# Editing a nanobody against a DUF4406 protein

The target is a DUF4406 domain-containing protein from Demosthenesvirus demosthenes.

Target sequence: MGYDLCRIFPMEGSEGLHSRSQDRIDYEMDEVFRVNIYLAGPMSGIENYNIPEFDRYSKALRDRGYEVHSPADLTRKMHEENPEHIGRLEWHEYLRNDLRNGLLLCERIALMPGWTKSRGARLELHVAHHLKFKVYRIHEDTKLERAYTWGSQVPE

Starting nanobody, numbered sequentially like the target: QVQLQESGGGLVQAGGSLRLSCAASGRTDSIDRMGWFRQAPGKEREFVAAITASGGRLNYADSVKGRFTISRDNAKNTVYLQMNSLKPEDTAVYYCAANVTGPDGRIEYYWGQGTQVTVSS

The predicted pose of the binder on its target:
């Protein structure tokens, strides 16, 4: 868990070659060189907090070479480290964790289907926009599409 | 289709300095991050330093922090690695790398041919 406040700011971050050696090196590359993408989408009000869909999209993005930061993974890690918190944390506490340990470590954001109806996803997109993230939509078939935004205008 | 050309390697005494350069050509506006890796004889390739295309985020391996500085000239699509206080254990082939977002959003990696750095004690 060792993180530093300096790691939250954009000035930080966190890895080679031959046909077969290159494949192994790419797998074992330093997390710092990989492109970090945050997965944003609806959780509240959906069965199982939509975790299975977060996990499905996360796998698709990892298969494309991304280092994926998913609220599903972040929540599981937080609960593993603090089991007494399960069922006792409020929405803003999960949001704080998702920002600190997820969004603010990324340079791209992928928007899941239904993101427009999620207060958390809209907030995260707004922050990402002002931090100059590249914005993507990930579709139900897992196709990844570059999205373009102006100012605080967010496609519905 | 990105090509990377390293230069600046050579022989230097311990405590000395070298500056490596990596010029990128081709679809350079698609480059998201550039960096340096190195491979010593008989060892696996290891990360050295990386910089985002914007130049706003820099990363270093612990073994080189405080001695190496990565920088980028976006007008020339070139990254530099200033290596100071060199040690014999810095001896390696240094490779430039770039990651590029390809069609369909897949991250593609491109590598240079490598440049030899030899630090004599």
């Amino acid at each position: 868990m060792g993180y530093d406040l300096c790691r939250i700011f954009p000035m930080e971050g966190s890895e080679g070659l031959h046909s077969r050696s290159q494949d192994r090196i790419d797998y074992e590359m330093d997390e710092v060189f990989r492109v970090n993408i945050y997965l944003a989408g609806p959780m509240s009000g959906i069965e199982n907090y939509n975790i299975p869909e977060f996990d499905r999209y996360s796998k698709a993005l990892r298969d494309r070479g991304y280092e994926v930061h998913s609220p599903a993974d972040l929540t599981r890690k937080m609960h593993e480290e603090n089991p007494e918190h399960i069922g006792r944390l409020e929405w803003h506490e999960y949001l704080r964790n998702d920002l600190r340990n997820g969004l603010l470590l990324c340079e791209r954001i992928a928007l899941m289907p239904g993101w427009t109806k999620s207060r958390g996803a809209r907030l995260e997109l707004h922050v990402a926009h002002h931090l100059k993230f590249k914005v993507y939509r990930i579709h139900e078939d897992t196709k990844l599409e570059r999205a373009y935004t102006w100012g605080s205008q967010v496609p519905e | 289709q990105v090509q990377l050309q390293e230069s600046g390697g050579g022989l230097v005494q311990a405590g000395g300095s070298l500056r490596l350069s990596c010029a990128a050509s081709g679809r350079t506006d698609s480059i998201d991050r550039m960096g340096w890796f190195r491979q010593a004889p008989g060892k696996e390739r290891e990360f050295v330093a990386a910089i985002t295309a914007s130049g706003g985020r820099l990363n270093y391996a612990d073994s080189v922090k405080g001695r190496f500085t990565i920088s980028r000239d976006n007008a020339k699509n070139t990254v530099y690695l200033q290596m100071n206080s060199l040690k014999p254990e810095d001896t390696a082939v240094y490779y430039c790398a770039a990651n590029v977002t390809g069609p369909d959003g897949r991250i593609e990696y491109y590598w240079g041919q490598g440049t030899q750095v030899t630090v004599s004690s």

Every structure and binding outcome here is a computed prediction, and none has been measured.

## CDR2 and CDR1

Q: What happens to binding if we go with Leu58→Tyr in the binder's CDR2?

A: It is predicted to stay about the same. Neither side chain makes steady contact with the target, although the pose shifts and binder Arg33 loses its hydrogen bond to the backbone of target Val32. The starting design remains the template, the best design so far, on which each mutant is built.

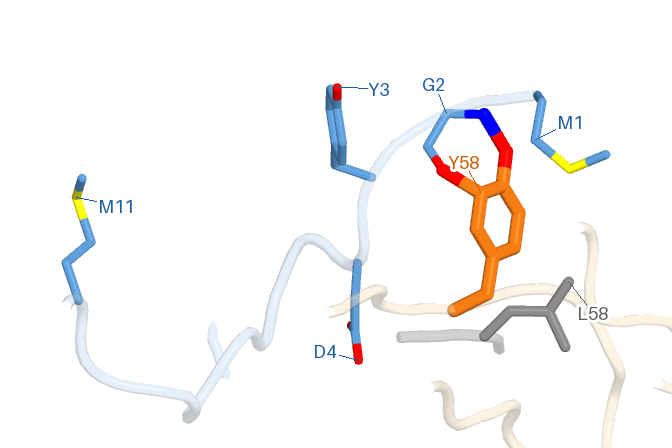
Leu58→Tyr with target Tyr3, Asp4 and Met11, showing the old side chain in gray, the new in orange and the target in blue. Dashes in these pictures mark polar contacts in a single prediction; the description keeps to bonds found in a majority of the models.

Q: Would Asp32→Tyr in CDR1 hurt the binder's grip on the target?

A: No, it is predicted to improve it. Asp32 forms salt bridges with target Arg108 and Lys134, whereas the tyrosine rests against target Glu107 in a shifted pose. That trade does not obviously explain the gain. Tyr32 joins the template.

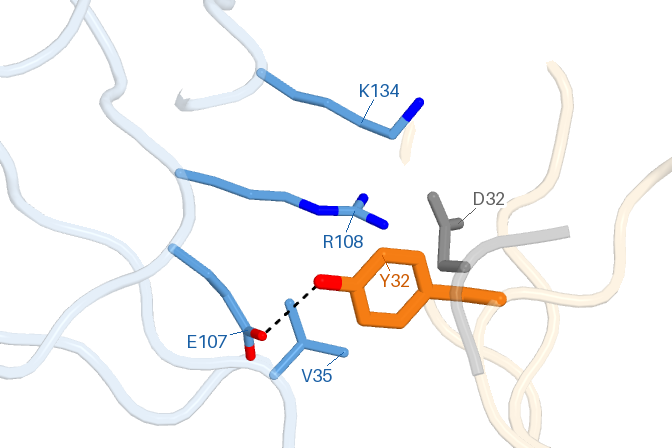
Asp32→Tyr with target Glu107, Arg108 and Lys134.

## The CDR3 loop

Q: Does Gly105→Asn weaken or strengthen the association?

A: Neither, by the prediction. Asparagine keeps the glycine's backbone hydrogen bond to target Tyr66, adds packing against target Tyr136 and Leu144, and hydrogen-bonds to the latter's backbone. More contacts need not mean a better design, and the template keeps Gly105.

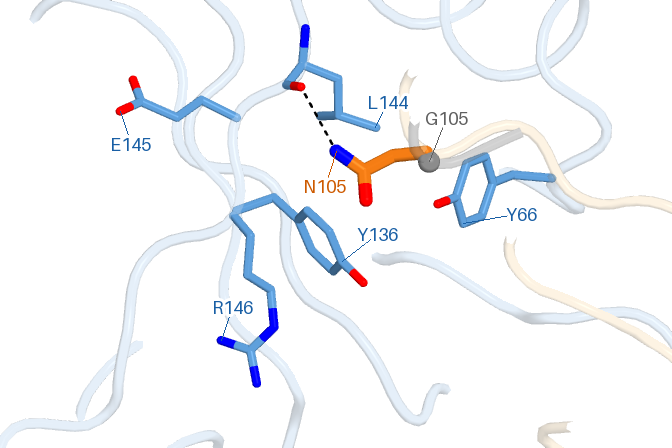
Gly105→Asn with target Tyr66, Tyr136 and Leu144, the old binder overlaid on the new pose.

Q: What would you expect Ala98→Pro with Arg106→Asn to do to binding, if anything?

A: Probably weaken it greatly, as the mutant has no reliable predicted pose. In the template, Ala98 only grazes target Phe33, while Arg106 lies against target Arg64 and hydrogen-bonds to the backbone of target Asp63. Proline may distort the loop's base, or asparagine may be too short to replace arginine. Both edits are dropped.

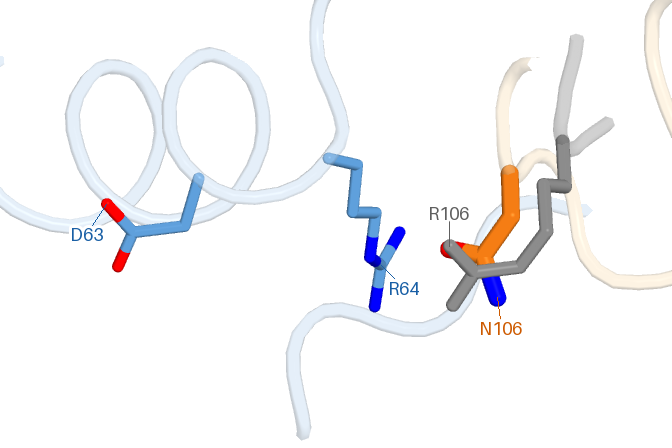
Arg106→Asn with target Asp63 and Arg64.

Q: What happens if we go with Ala98→Arg and Ile107→Arg?

A: Predicted binding gets much weaker, with no convincing placement on the target. Ile107 normally nestles against target Val35, Gly65 and Tyr66, and its backbone pairs with that of target Arg64. A long, charged side chain plausibly suits that snug spot poorly, but arginine replacing the small Ala98 could also be responsible. The template stands.

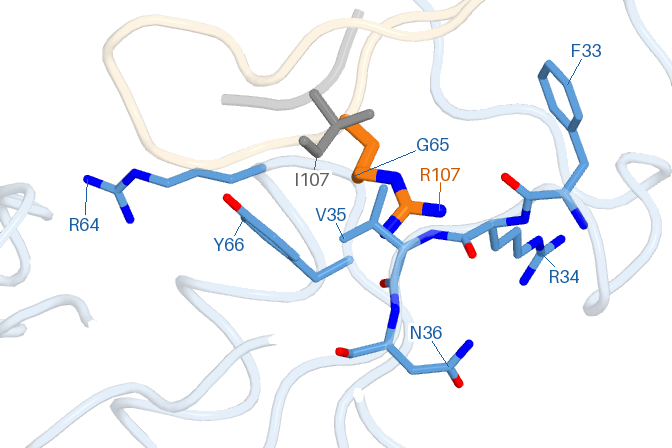
Ile107→Arg with target Val35, Arg64, Gly65 and Tyr66, overlaid on the template's pose.

## Around target Phe33 and Val35

Q: Would Arg33→Glu with Tyr109→Leu hurt the binder's grip?

A: Yes, it is predicted to weaken it severely, and no trustworthy pose emerges. Binder Arg33 packs against target Phe33, hydrogen-bonds to the nearby backbone and forms a salt bridge with target Glu107, which glutamate would be expected to repel. Binder Tyr109 covers target Met29 and Phe33 and hydrogen-bonds to the backbone of target Gly65, a bond leucine's side chain cannot make. Either loss could matter, and neither edit stays.

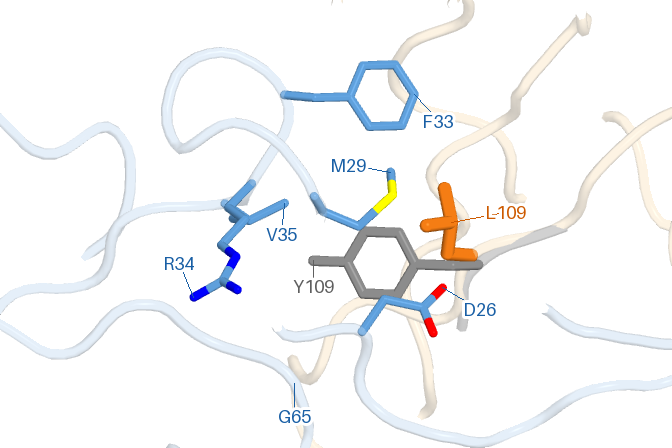
Tyr109→Leu with target Met29, Phe33 and Gly65, overlaid on the template's pose.

Q: Does Tyr32→Met with Gly105→Ser weaken or strengthen the association?

A: It weakens it sharply in the prediction. Residue 32 of the binder trades target Glu107 for target Val35 and Arg108, while Ser105 keeps the bond to target Tyr66 and touches target Leu144. As the pose shifts, binder Phe47 and Asn59 leave target Asp30 and Val32, and binder Thr101 loses its hydrogen bond to target Arg108. Those distant losses may outweigh the local gains. The template is unchanged.

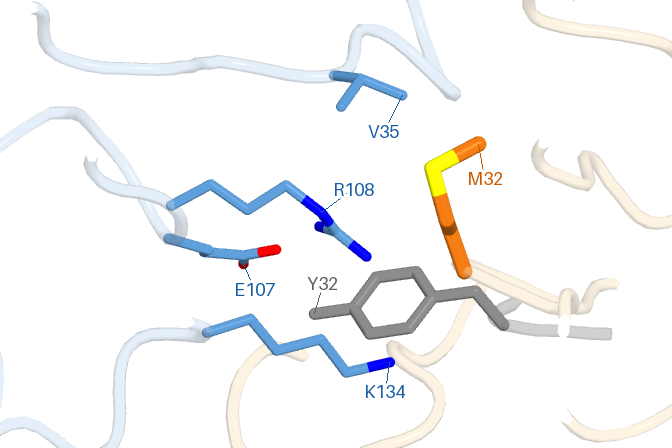
Tyr32→Met with target Val35, Glu107 and Arg108.

Q: What would you expect from Gly105→Arg with Tyr109→Thr?

A: Probably far weaker binding, since the prediction finds no dependable pose. Threonine is likely too small to cover target Met29 and Phe33 as the tyrosine ring does, and arginine may crowd the loop beside target Tyr66. Their effects cannot be separated, and both are discarded.

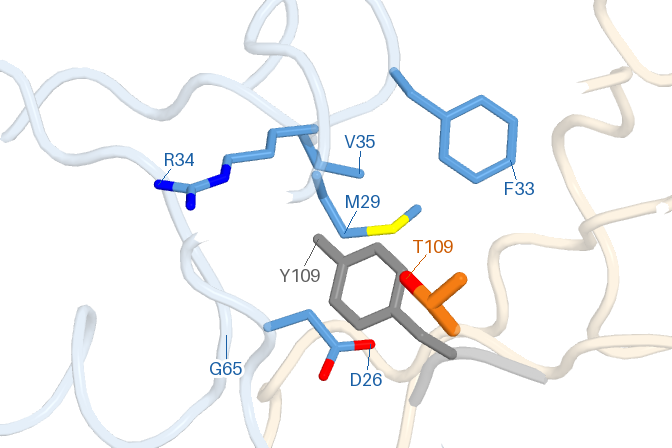
Tyr109→Thr with target Met29, Phe33 and Gly65, overlaid on the template's pose.

Q: What happens with Tyr32→His and Tyr109→Ser?

A: Predicted binding drops steeply. Histidine keeps contact with target Glu107 and adds target Val35 and Arg108. Serine still reaches target Met29 but loses target Phe33 and Gly65, and binder Phe47 and Asn59 disengage. Every replacement of Tyr109 so far accompanies a large loss, suggesting that its ring matters, though it is never edited alone. The template stays.

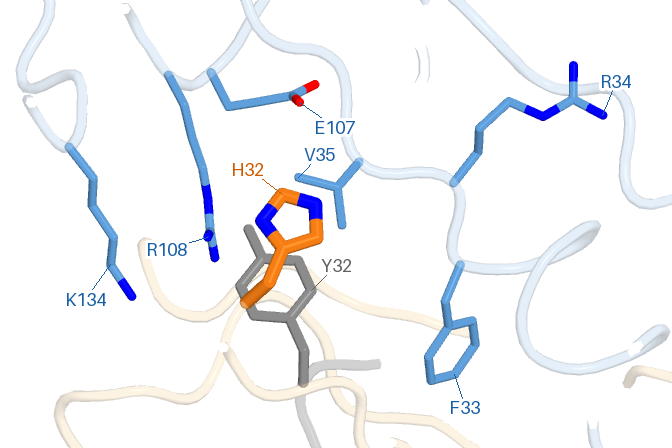
Tyr32→His with target Val35, Glu107 and Arg108.

Q: Would Tyr32→Asp with Asn99→Leu hurt the binder's grip?

A: No, the prediction improves. Asp32 restores the salt bridges with target Arg108 and Lys134. Leu99 gives up asparagine's hydrogen bond to the backbone of target Phe33, but packs against both Phe33 and Val35 of the target.

This mutant differs from the starting design only by Leu99, and it outdoes a template that already beats the start, so leucine earns the credit for that overall gain. A hydrophobic side chain probably suits this nonpolar patch better than an amide. The mutant becomes the template.

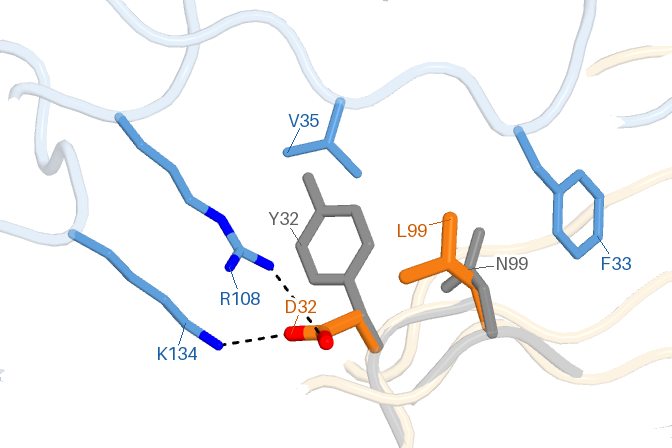
Tyr32→Asp and Asn99→Leu with target Phe33, Val35, Arg108 and Lys134, the old binder overlaid on the new pose.

## The tip and base of CDR3

Q: Does Gly102→Leu weaken or strengthen the association?

A: It is predicted to weaken it. Neither residue steadily touches the target, yet binder Arg106 loses its bond to target Asp63, and binder Glu44 approaches the like-charged target Glu28. The loop may need glycine's flexibility to seat properly. The template keeps Gly102.

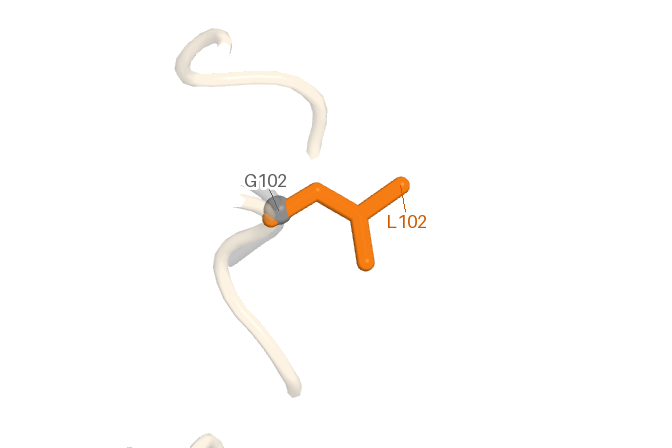
Gly102→Leu, with no target residue close enough to draw.

Q: What would you expect Arg106→Trp to do?

A: Probably weaken binding a great deal. Tryptophan still packs against target Arg64 and also reaches target Arg20, but the hydrogen bond to the backbone of target Asp63 disappears, as does binder Asp104's backbone bond to target Arg64. Arginine's flexible reach and hydrogen-bond donors seem to matter more here than bulk. Arg106 stays.

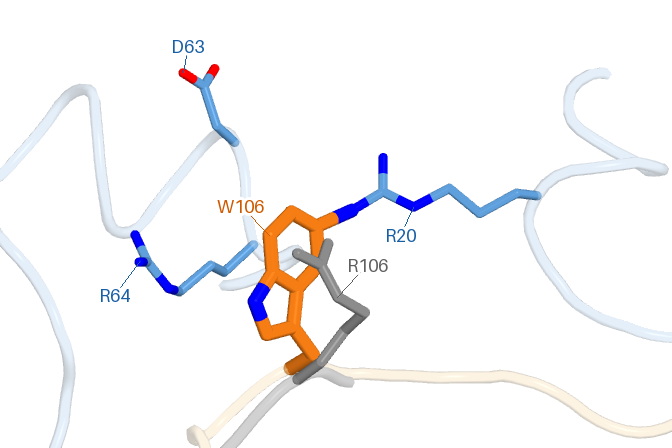
Arg106→Trp with target Arg20, Asp63 and Arg64, the old binder overlaid on the new pose.

Q: What happens if we go with Ala97→Thr?

A: Nothing really, as predicted binding is roughly unchanged. Alanine just brushes target Phe33, while threonine sits against it and binder Phe47 joins in. There seems to be room for a slightly larger residue but no clear reward, so the template keeps Ala97.

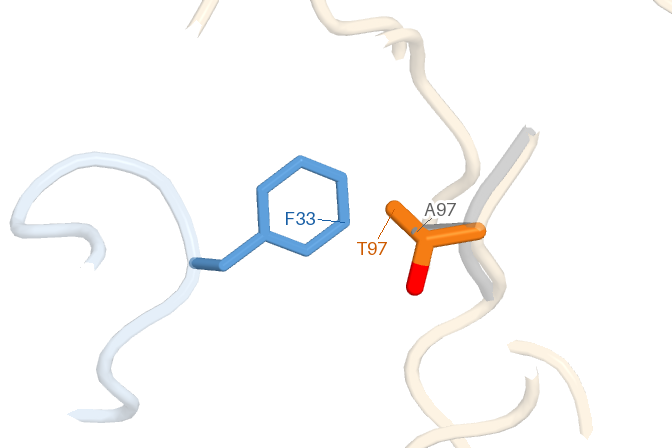
Ala97→Thr with target Phe33, the old binder overlaid on the new pose.

## CDR3 and its neighboring loops

Q: Would Asn59→Val in CDR2 with Pro103→Asp in CDR3 hurt the binder's grip?

A: Yes, the predicted loss is large. Residue 59 makes only glancing contact either way. Unlike proline, Asp103 engages the target, forming a salt bridge with its Arg146 and a hydrogen bond to its Tyr148. However, binder Asp104 and Arg106 lose their hold on target Asp63 and Arg64. The new attraction may pull the loop away from a more valuable site, though valine's part is unresolved. Neither edit is kept.

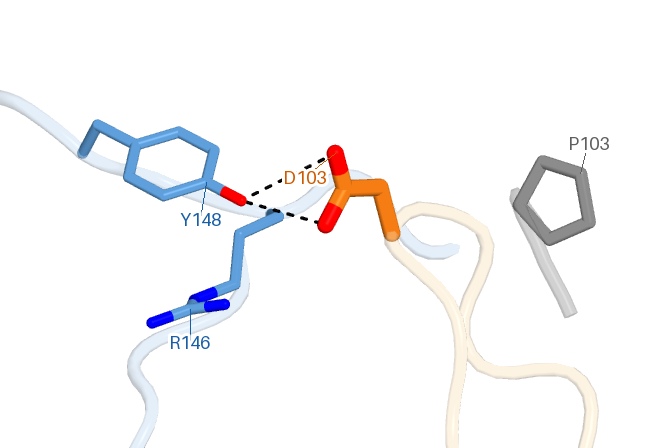
Pro103→Asp with target Arg146 and Tyr148.

Q: Does Arg33→Lys with Gly105→Asn weaken or strengthen the association?

A: It is predicted to strengthen it. Lysine preserves arginine's packing against target Phe33 and salt bridge with target Glu107, and makes a hydrogen bond to the backbone of target Arg34. Asn105 keeps the bond to target Tyr66 and again reaches target Tyr136 and Leu144. Elsewhere, binder Leu99 gains contact with target Arg34, and binder Asp104 forms a salt bridge with target Arg64. Asn105 alone is neutral on an earlier template and Lys33 is never tried alone, so neither can claim the gain. Both are carried forward.

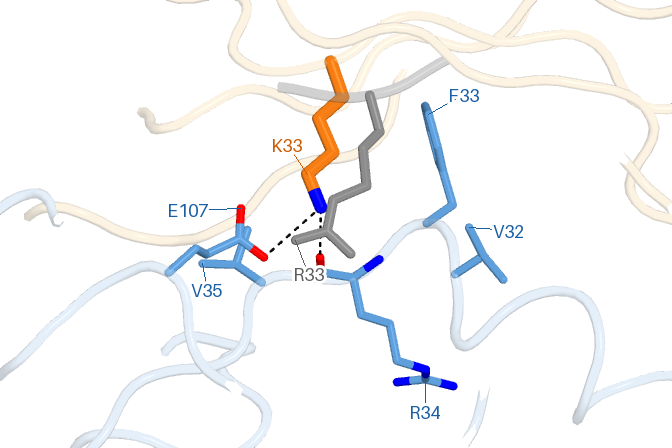
Arg33→Lys with target Phe33, Arg34 and Glu107.

## What this target wants

The best design carries Arg33→Lys, Asn99→Leu and Gly105→Asn. It has a confidently modelled interface and is predicted to bind far better than the start.

Final sequence: QVQLQESGGGLVQAGGSLRLSCAASGRTDSIDKMGWFRQAPGKEREFVAAITASGGRLNYADSVKGRFTISRDNAKNTVYLQMNSLKPEDTAVYYCAALVTGPDNRIEYYWGQGTQVTVSS

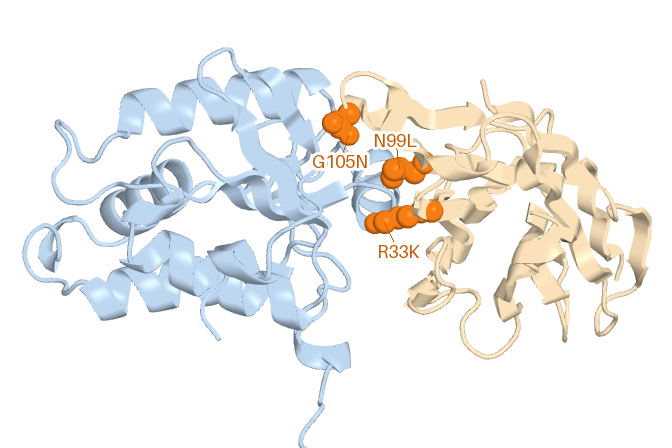
The final complex, with the target in pale blue, the binder in pale orange and side chains that differ from the start as orange spheres.

The predictions favor nonpolar cover over target Phe33 and Val35. Leucine at binder position 99 has the clearest support, while the case for Ile107 and aromatic Tyr109 rests on paired edits. Around that patch, they favor a positive residue at binder position 33, facing target Glu107. Binder position 32 can hold aspartate, which pairs with target Arg108 and Lys134, or tyrosine, which does better alongside Asn99.

They also favor keeping CDR3 seated along target Asp63 to Tyr66, with Gly102 for flexibility, Asp104 beside target Arg64, glycine or asparagine at 105, and Arg106 bonded to the target backbone. They discourage bulk at binder position 102, tryptophan at 106 and, less certainly, shrinking Tyr109, replacing Ala98 or reversing the charge at 33. New contacts are best avoided when they cost the loop its hold on target Asp63 and Arg64.